The target is a cupin domain-containing protein from Catellatospora, possibly a single domain of it.

Target sequence: MGELNPAQTVIRLPDQIAWQAPPDAPPRSVEMATLAGSEDADGIYLVLMKWYPGFMSAPHLYRTDRLCVVLSGVWWCNSGPDFDPDRAVAAYPNSYVRRVAGTPHYDGARPDALEPAVIAISGLGPVEQQWVDPSQPRLRRV

Starting antibody Fv, with VH and VL each numbered sequentially: VH: QVQLVQSGAEVRKPGASVKVSCKASGDTISFYAISWVRQAPGQGLEWMGGIVPKFGITNYAQAFQGRVTITANESTSTAYMELSSLRSEDTAIYYCARFRSAYRGLAYWGAGTLVTVSS VL: DIQMTQSPSTLSASIGDRVTITCRASEGVGIYVAWYQQKPGKAPKLLIYKTSILQSGAPSRFSGSGSGTDFTLTISSLQPDDFATYYCQQNYSGSLTFGGGTKLEIK

The predicted pose of the binder on its target:
């Protein structure tokens, strides 16, 4: 079995990915992992996002584009400022989704999902985000 | 880089209304939520409300519900706060402030507008 | 609206002291607490957001900790420039409520 020089090649196997949930989120609702860069800094970032069955984001928008690829599960996506999850569109594994800068959107996993939706997300930081209606719940059970 | 420029000091009598403006320079307000925060003499900071200018969605602190109206004009990059039925205890400095991003605190502040309510 | 209870309201300390200010939320706010410094006649200045992340330009002697309902701002070694009033604020809900403030005075 060979060994790679980490200064030349960095490999992170699935069981080595450090998933973190927001401290205030219910268990098994949403988790994130940073693979490269930082969403808080200038430059390219690469993060993973995991949506567990029955959870979605509220409508929100970013100042910059987010380029997304679905890795596993089904990611249900919608656009617009109004929360209407029954009209969301399924993005299957290997789907590409571009979240166009300045446009409102939301997404997640349906309650009948058999597994979490896992998405790779990349873009140029810093990531600046705003909620369409900050007075409403930001993480939604559906 | 972002500057929030507020309108000048105002003097009003009890029962009147006042409208304070906040103009963003160096960037537009359309993407970012704008908050209004007041501080009476010798007192702490009090969040009054805010607006998401792109969608016209407002949120007000319970203490100001019914007396405060917050609006914005995207084309001029200007937010407004109007407080009605003024009382002497409304004498305060009124600040506008803005997030850089959700959850990252109010990073940009105006210099404040003194509103004096006296009979 | 979520209430933020800050203590103490006034704190006297000497240069070089370690200073701790606390803030309690009436309900859980996760890690979404910011801290501000305000000097007389000036607008507040953001020091810390998300409980512990230091704002660009803020001195490293400032640190924050906590989660849920209980939060702490610490100044590791008090400097002359640090005598000011400090406010916590929850950034969790749509209503961005502040604590009552802590005036830090020279002993």
């Amino acid at each position: 079995m060979g060994e790679l020089n980490p200064a030349q090649t960095v490999i992170r196997l699935p069981d080595q990915i450090a998933w973190q949930a927001p401290p205030d989120a219910p268990p098994r609702s949403v988790e994130m992992a940073t693979l490269a860069g930082s969403e808080d800094a200038d430059g390219i970032y690469l993060v993973l996002m995991k949506w567990y069955p029955g959870f979605m984001s509220a409508p929100h928008l970013y100042r910059t584009d987010r380029l997304c690829v679905v890795l596993s599960g089904v990611w249900w996506c919608n656009s617009g400022p109004d929360f209407d999850p029954d009209r969301a569109v399924a993005a299957y594994p290997n789907s590409y989704v571009r979240r166009v800068a300045g446009t409102p959107h939301y997404d997640g996993a349906r309650p009948d999902a058999l597994e979490p939706a896992v998405i790779a997300i990349s873009g140029l930081g810093p990531v600046e985000q705003q909620w369409v209606d900050p007075s409403q719940p930001r993480l939604r059970r559906v | 880089q972002v500057q929030l420029v507020q309108s000048g000091a105002e003097v009003r009598k009890p029962g009147a209304s006042v409208k304070v403006s906040c103009k963003a320079s160096g960037d537009t307000i359309s993407f970012y939520a704008i908050s209004w925060v007041r501080q009476a003499p010798g007192q702490g900071l009090e969040w009054m409300g805010g607006i998401v200018p792109k969608f016209g969605i407002t949120n007000y602190a319970q203490a100001f519900q019914g007396r405060v109206t917050i609006t914005a004009n995207e084309s001029t990059s200007t937010a407004y706060m109007e407080l009605s039925s003024l009382r002497s205890e409304d004498t305060a400095i009124y600040y506008c402030a803005r997030f850089r991003s959700a959850y990252r605190g109010l990073a940009y502040w105006g210099a404040g507008t003194l509103v004096t309510v006296s009979s | 609206d979520i209430q933020m209870t800050q203590s103490p309201s006034t704190l006297s300390a000497s240069i070089g002291d370690r200073v701790t200010i606390t803030c309690r939320a009436s309900e859980g706010v996760g890690i979404y607490v910011a801290w501000y410094q305000q000097k007389p006649g000036k607008a507040p200045k953001l020091l810390i957001y998300k409980t512990s992340i230091l704002q660009s330009g803020a001195p490293s002697r400032f640190s924050g900790s906590g989660s849920g309902t209980d939060f702490t701002l610490t100044i590791s070694s008090l400097q002359p420039d640090d005598f000011a009033t400090y406010y916590c604020q929850q950034n969790y809900s749509g209503s961005l409520t502040f604590g009552g403030g802590t005036k830090l005075e020279i002993k």

All structures and binding effects described here are predicted by computation, not measured in a laboratory.

Problem: What does VH V52I + VL S93P, in CDR-H2 and CDR-L3, do to the starting design?

Solution: Predicted affinity is much lower, so the start remains the parent sequence. VH Val52 rests against target Pro134, and the larger isoleucine also reaches target Val132. VL Pro93 only grazes the target, but its neighbor VL Tyr92 loses a backbone hydrogen bond to target Arg138. Proline may distort that loop, though either edit could be responsible.

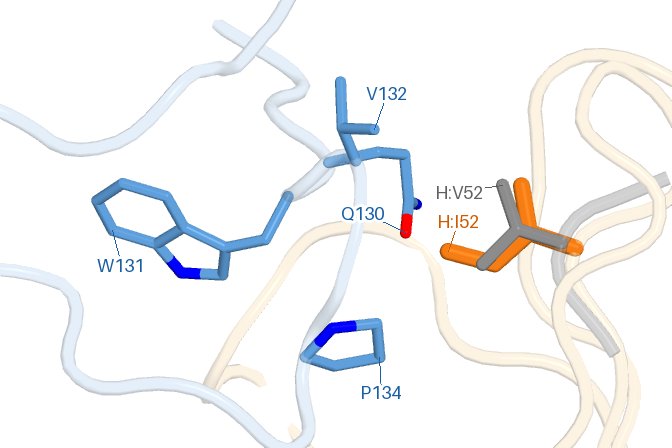
VH V52I near target Val132 and Pro134, with the old side chain gray, the new one orange and target residues blue. Dashes in these pictures mark polar contacts in a single prediction; the text follows the consensus of the predictions, so the two can differ.

Problem: How does VH F55I + VH R104E + VL G94V fare?

Solution: Predicted binding is far weaker, and the variant cannot be placed reliably on the target. In the parent sequence, VH Phe55 nestles among target Leu61, Pro81, Pro104 and Val132, while VH Arg104 forms a salt bridge with target Asp40. Isoleucine may underfill that hydrophobic patch, and glutamate may repel the aspartate. VL Gly94 makes only glancing contact before its edit.

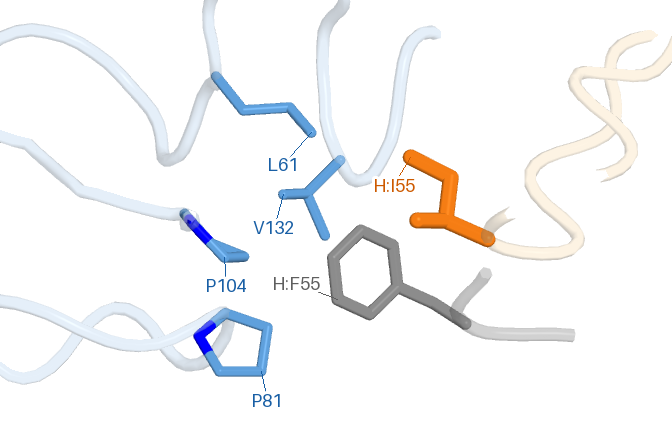
VH F55I with target Leu61, Pro81, Pro104 and Val132.

Problem: What follows from VH D27R + VH A102P, in CDR-H1 and CDR-H3?

Solution: The pair is computed to be strongly unfavorable, with no dependable binding geometry. VH Asp27 pairs with target Arg63, so arginine would bring like charges together. VH Ala102 bonds backbone to backbone with target strand residue Gln129, an arrangement that proline, rigid and lacking an amide hydrogen, could disrupt.

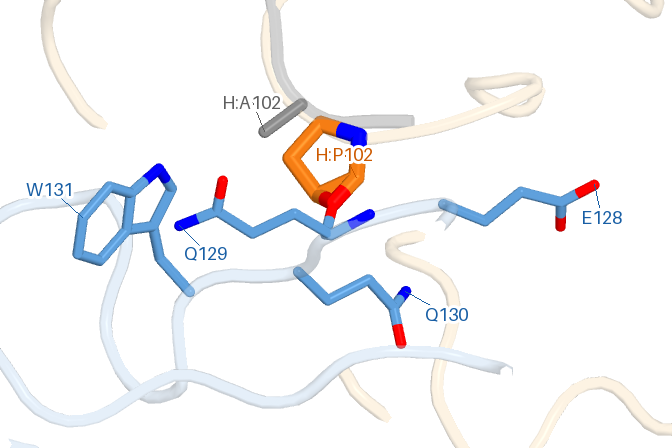
VH A102P beside target Glu128 through Trp131.

Problem: What about VH I57T + VH F99E, in CDR-H2 and CDR-H3?

Solution: Predicted affinity increases, and this variant becomes the parent sequence. VH Ile57 simply lies against target Val132 and Asp133. Threonine keeps the latter contact and hydrogen-bonds to the target Val132 backbone, plausibly suiting a loop with exposed polar groups. VH position 99 has no stable target contact before or after, but an indirect contribution remains possible.

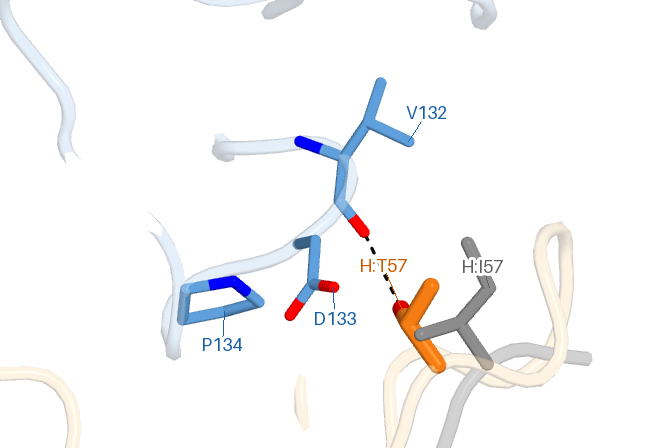
VH I57T with target Val132, Asp133 and Pro134.

Problem: What is the effect of VH V52L + VL Y92I?

Solution: Predicted affinity decreases, and the edits are dropped. VH Leu52 keeps contact with target Gln130 but trades Pro134 for Val132, and VH Asn59 leaves target Ser135. VL Ile92 preserves the backbone bond to target Arg138. Valine may fit VH position 52 best, although neither larger replacement is tested alone.

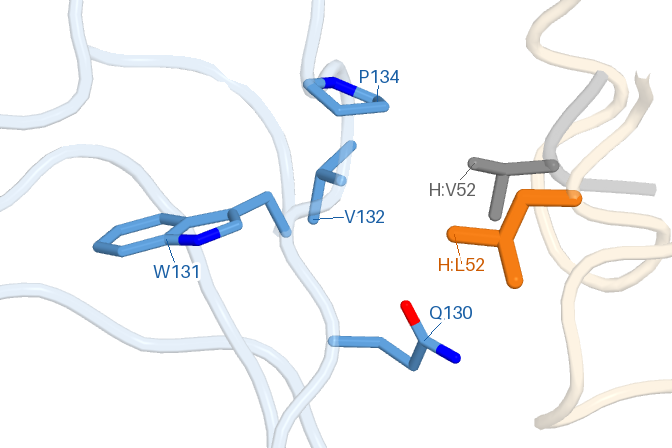
VH V52L with target Gln130, Val132 and Pro134.

Problem: How does VH F31L + VH A33L + VL G94A compare?

Solution: Predicted binding is stronger, and all three edits are carried forward. In CDR-H1, Leu31 retains contact with target Leu61 and adds a backbone hydrogen bond to target Arg63, while Leu33 makes one to target Gln130. VL Ala94 now leans on target Ser135. These gains may outweigh the lost salt bridge between VH Asp27 and target Arg63, but no single edit can be credited.

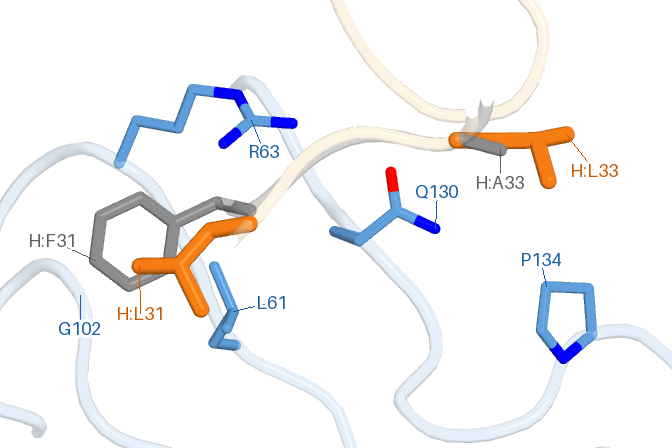
VH F31L + VH A33L with target Leu61, Arg63 and Gln130.

Problem: What happens with VH L33E + VL S93A?

Solution: The pair is expected to enhance affinity and joins the parent sequence. VH Glu33 keeps the backbone bond to target Gln130, and VL position 93 still only brushes target Arg138. Nearby, VH Tyr32 shifts from target Arg63 to Gln130 and the Glu128 backbone, while two backbone bonds to target Arg63 disappear. CDR-H1 may settle differently, since the edited residues' own contacts do not explain the gain.

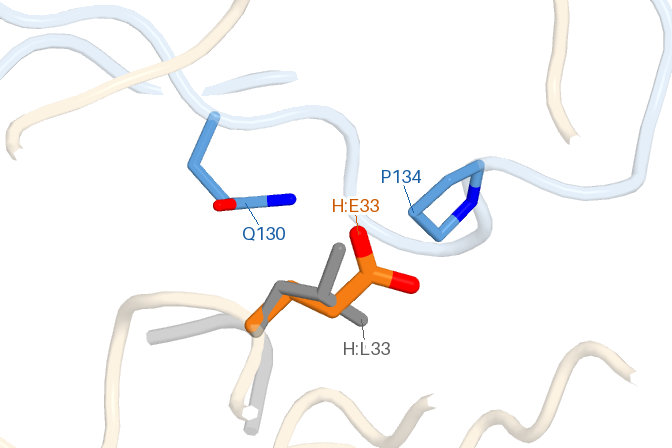
VH L33E with target Gln130 and Pro134.

Problem: Where does VH Y103D + VL K50Y, in CDR-H3 and CDR-L2, lead?

Solution: Predicted affinity is lower, so the parent sequence stands. Like tyrosine, VH Asp103 hydrogen-bonds to target Trp131, and it adds a salt bridge to target Arg138. VL Tyr50, however, gives up lysine's salt bridge to target Asp40 and finds no lasting contact. The cost may come from that loss or from removing the VH aromatic ring.

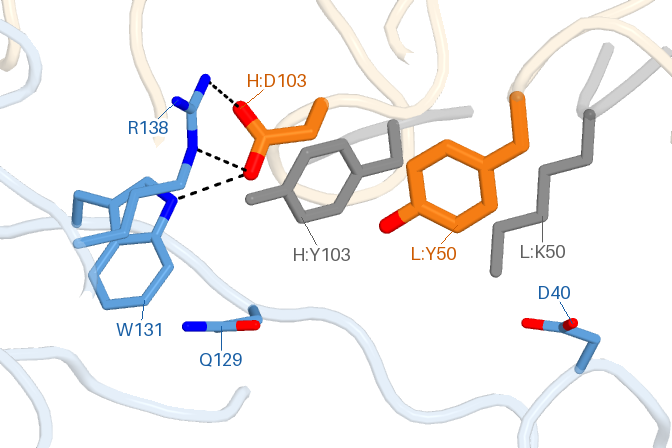
VH Y103D + VL K50Y with target Asp40, Trp131 and Arg138.

Problem: What does VL I53T + VL N91V do?

Solution: Predicted affinity is essentially unchanged, and neither edit is kept. VL Ile53 only skims target Asp40, and threonine makes no stable contact, nor does either residue at VL position 91. VL Tyr92 gains a hydrogen bond to target Asp24 without evident benefit.

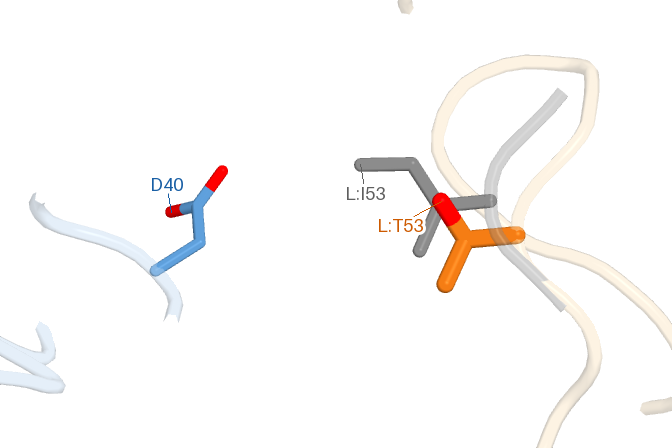
VL I53T with target Asp40.

Problem: How does VH E33L + VL G30A + VL A93S fare?

Solution: This variant is computed to be unfavorable and is set aside. VH Leu33 retains the backbone bond to target Gln130, but VH Tyr32 returns to target Arg63, losing its Gln130 contact and Glu128 backbone bond. VL Ala30 meets target Pro23, and VL Ser93 stays peripheral. Undoing the CDR-H1 rearrangement is a plausible cause.

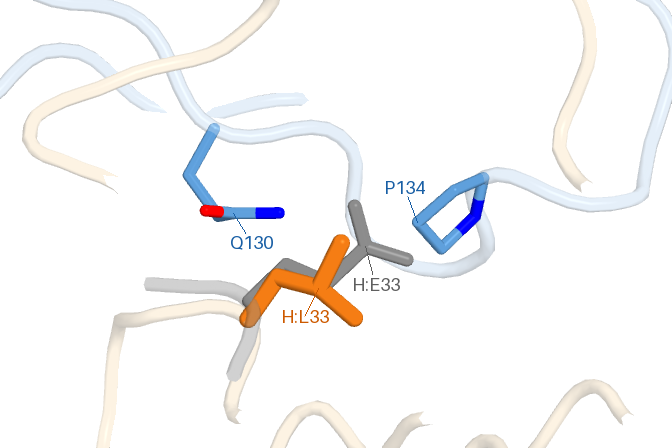
VH E33L with target Gln130 and Pro134.

Problem: What comes of VH R104Y + VL G30A + VL A93S?

Solution: Predicted binding is about the same, and the parent sequence is retained. VH Arg104 hardly reaches target Asp40 here, whereas tyrosine presses against it and forms a hydrogen bond. VL Lys50 loses its salt bridge to that same aspartate, so one interaction may merely replace another.

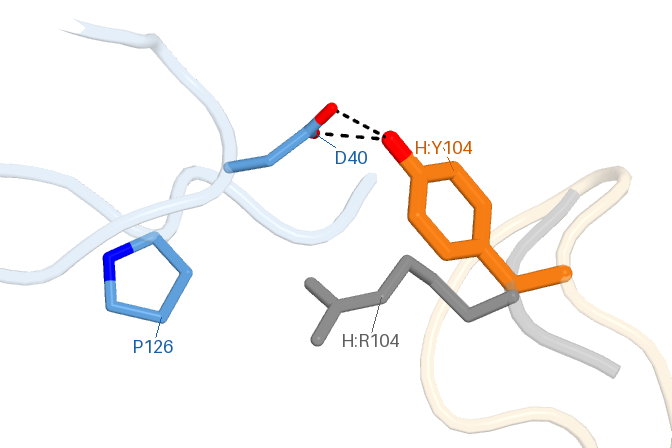
VH R104Y with target Asp40 and Pro126.

Problem: What about VH T57E + VL V29H + VL Y92L?

Solution: These edits are expected to reduce affinity sharply, and no trustworthy complex emerges. Glutamate would remove the VH Thr57 hydroxyl near the target Val132 backbone and put negative charge beside target Asp133. Leucine cannot reproduce the VL Tyr92 side-chain bond to the target Pro23 backbone. VL Val29 scarcely meets the target, though histidine might disturb CDR-L1.

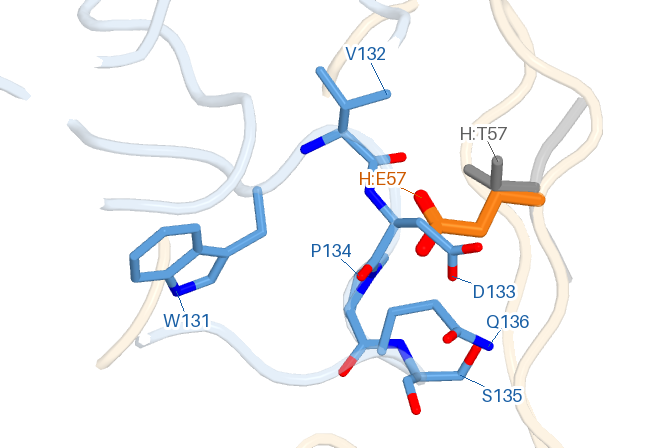
VH T57E, overlaid on the parent sequence's pose, with target Trp131 through Gln136.

Problem: What is the effect of VH R104Y + VL G30A?

Solution: Predicted affinity holds level, and the edits are not adopted. VH Tyr104 again bonds to target Asp40, and VL Ala30 touches target Pro23 and Asp24. Two lost salt bridges, VL Lys50 to target Asp40 and VH Arg100 to target Glu128, may cancel these gains.

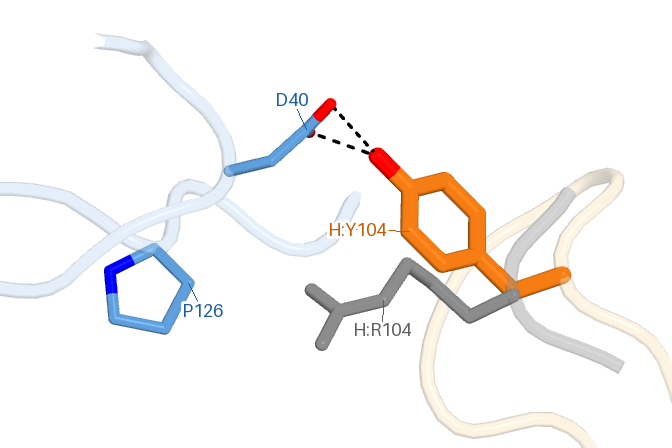
VH R104Y beside target Asp40 and Pro126.

Problem: How does VL G30A + VL A93S compare?

Solution: The pair is computed to be neutral, leaving the parent sequence in place. VL Ala30 gains contact with target Pro23 as VL Tyr92 loses it. These same edits lower predicted affinity when VH E33L accompanies them, which points to a preference for glutamate over leucine at VH position 33.

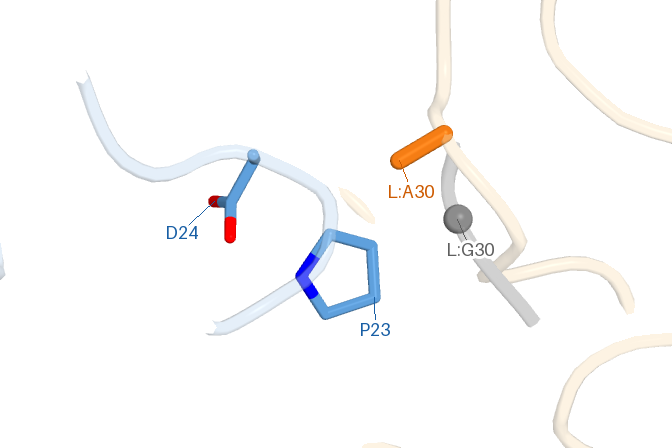
VL G30A with target Pro23 and Asp24.

Problem: What happens with VL K50R + VL Y92F?

Solution: Predicted binding is comparable, so neither edit is carried forward. VL Arg50 maintains the salt bridge to target Asp40. VL Phe92 exchanges its target Pro23 contacts for packing against Asp24 and keeps the backbone bond to target Arg138. Conserving the charge and the ring appears sufficient.

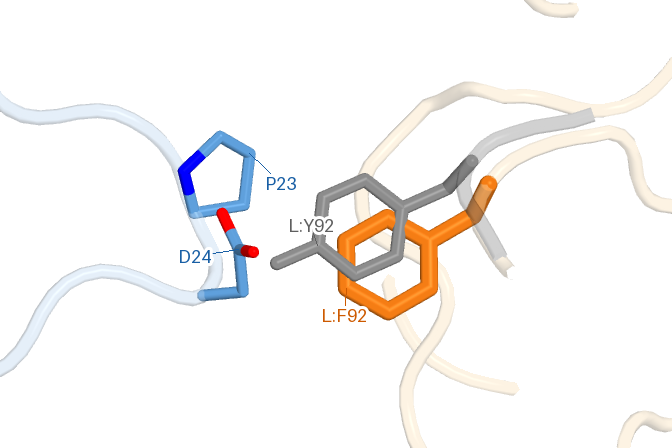
VL Y92F with target Pro23 and Asp24.

Problem: Where does VH F55N + VH T57A, both in CDR-H2, lead?

Solution: Predicted affinity decreases steeply, and the binding mode becomes uncertain. Small, polar asparagine is probably a poor match for the hydrophobic patch around target Leu61, and alanine has no hydroxyl to offer the target Val132 backbone. Both variants lacking VH Phe55 fare very poorly, though each includes other edits.

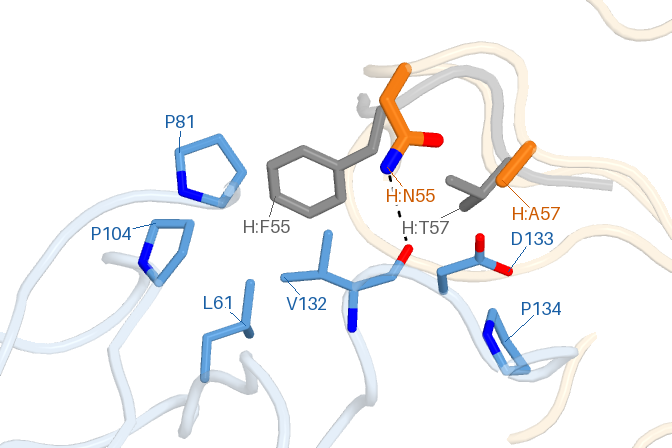
VH F55N + VH T57A with target Leu61, Pro81, Pro104 and Val132.

Problem: What does VH R100N + VH S101T + VH A102K, in CDR-H3, do?

Solution: Predicted binding is much weaker, with no reliable placement, and the variant is discarded. In the parent sequence, VH Arg100 and Ser101 both contact target Glu128, the arginine through a salt bridge that asparagine cannot form. Bulkier threonine and lysine may also crowd the backbone pairing with target Gln129.

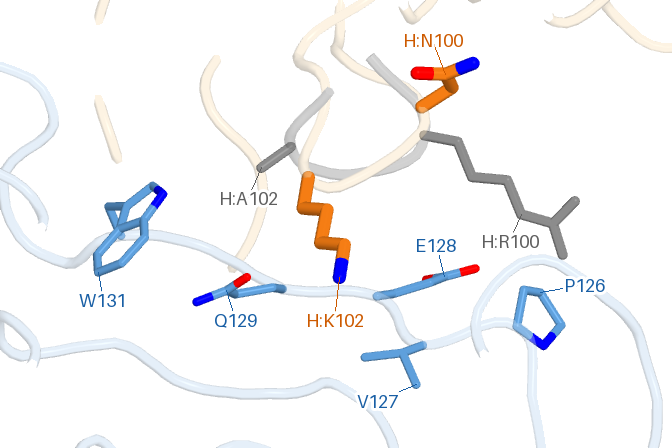
VH R100N + VH A102K with target Glu128, Gln129 and Trp131.

The best design overall carries VH F31L + A33E + I57T + F99E and VL S93A + G94A. Its predicted affinity is far higher than that of the start, and its interface is modelled with confidence.

Final sequence: VH: QVQLVQSGAEVRKPGASVKVSCKASGDTISLYEISWVRQAPGQGLEWMGGIVPKFGTTNYAQAFQGRVTITANESTSTAYMELSSLRSEDTAIYYCARERSAYRGLAYWGAGTLVTVSS VL: DIQMTQSPSTLSASIGDRVTITCRASEGVGIYVAWYQQKPGKAPKLLIYKTSILQSGAPSRFSGSGSGTDFTLTISSLQPDDFATYYCQQNYAASLTFGGGTKLEIK

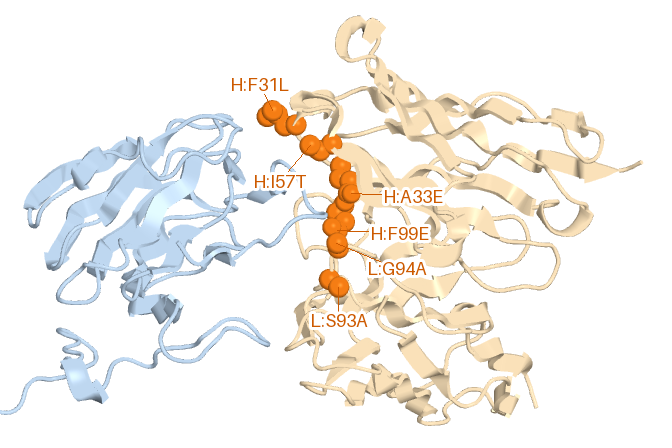
The final complex, with the target pale blue, the binder pale orange and side chains that differ from the start as orange spheres.

What, then, does this target want? The predictions favor a binder that follows target residues Glu128 to Ser135 with hydrogen bonds and compact side chains: valine at VH 52, threonine at VH 57 and alanine at VH 102 and VL 94. They favor glutamate at VH 33, next to VH Tyr32, and hydrophobic cover around target Leu61 from VH Phe55 and Leu31. Complementary charges pair VH Asp27 with target Arg63, VH Arg100 with target Glu128, and lysine or arginine at VL 50 with target Asp40. VH Tyr103 and an aromatic residue at VL 92 engage target Arg138.

Because the edits come in groups, the warnings are inferences. The predictions argue against proline at VH 102 or VL 93, larger side chains at VH 52, loss of the rings at VH 55, VH 103 or VL 92, and like charges facing target Asp40, Arg63 or Asp133.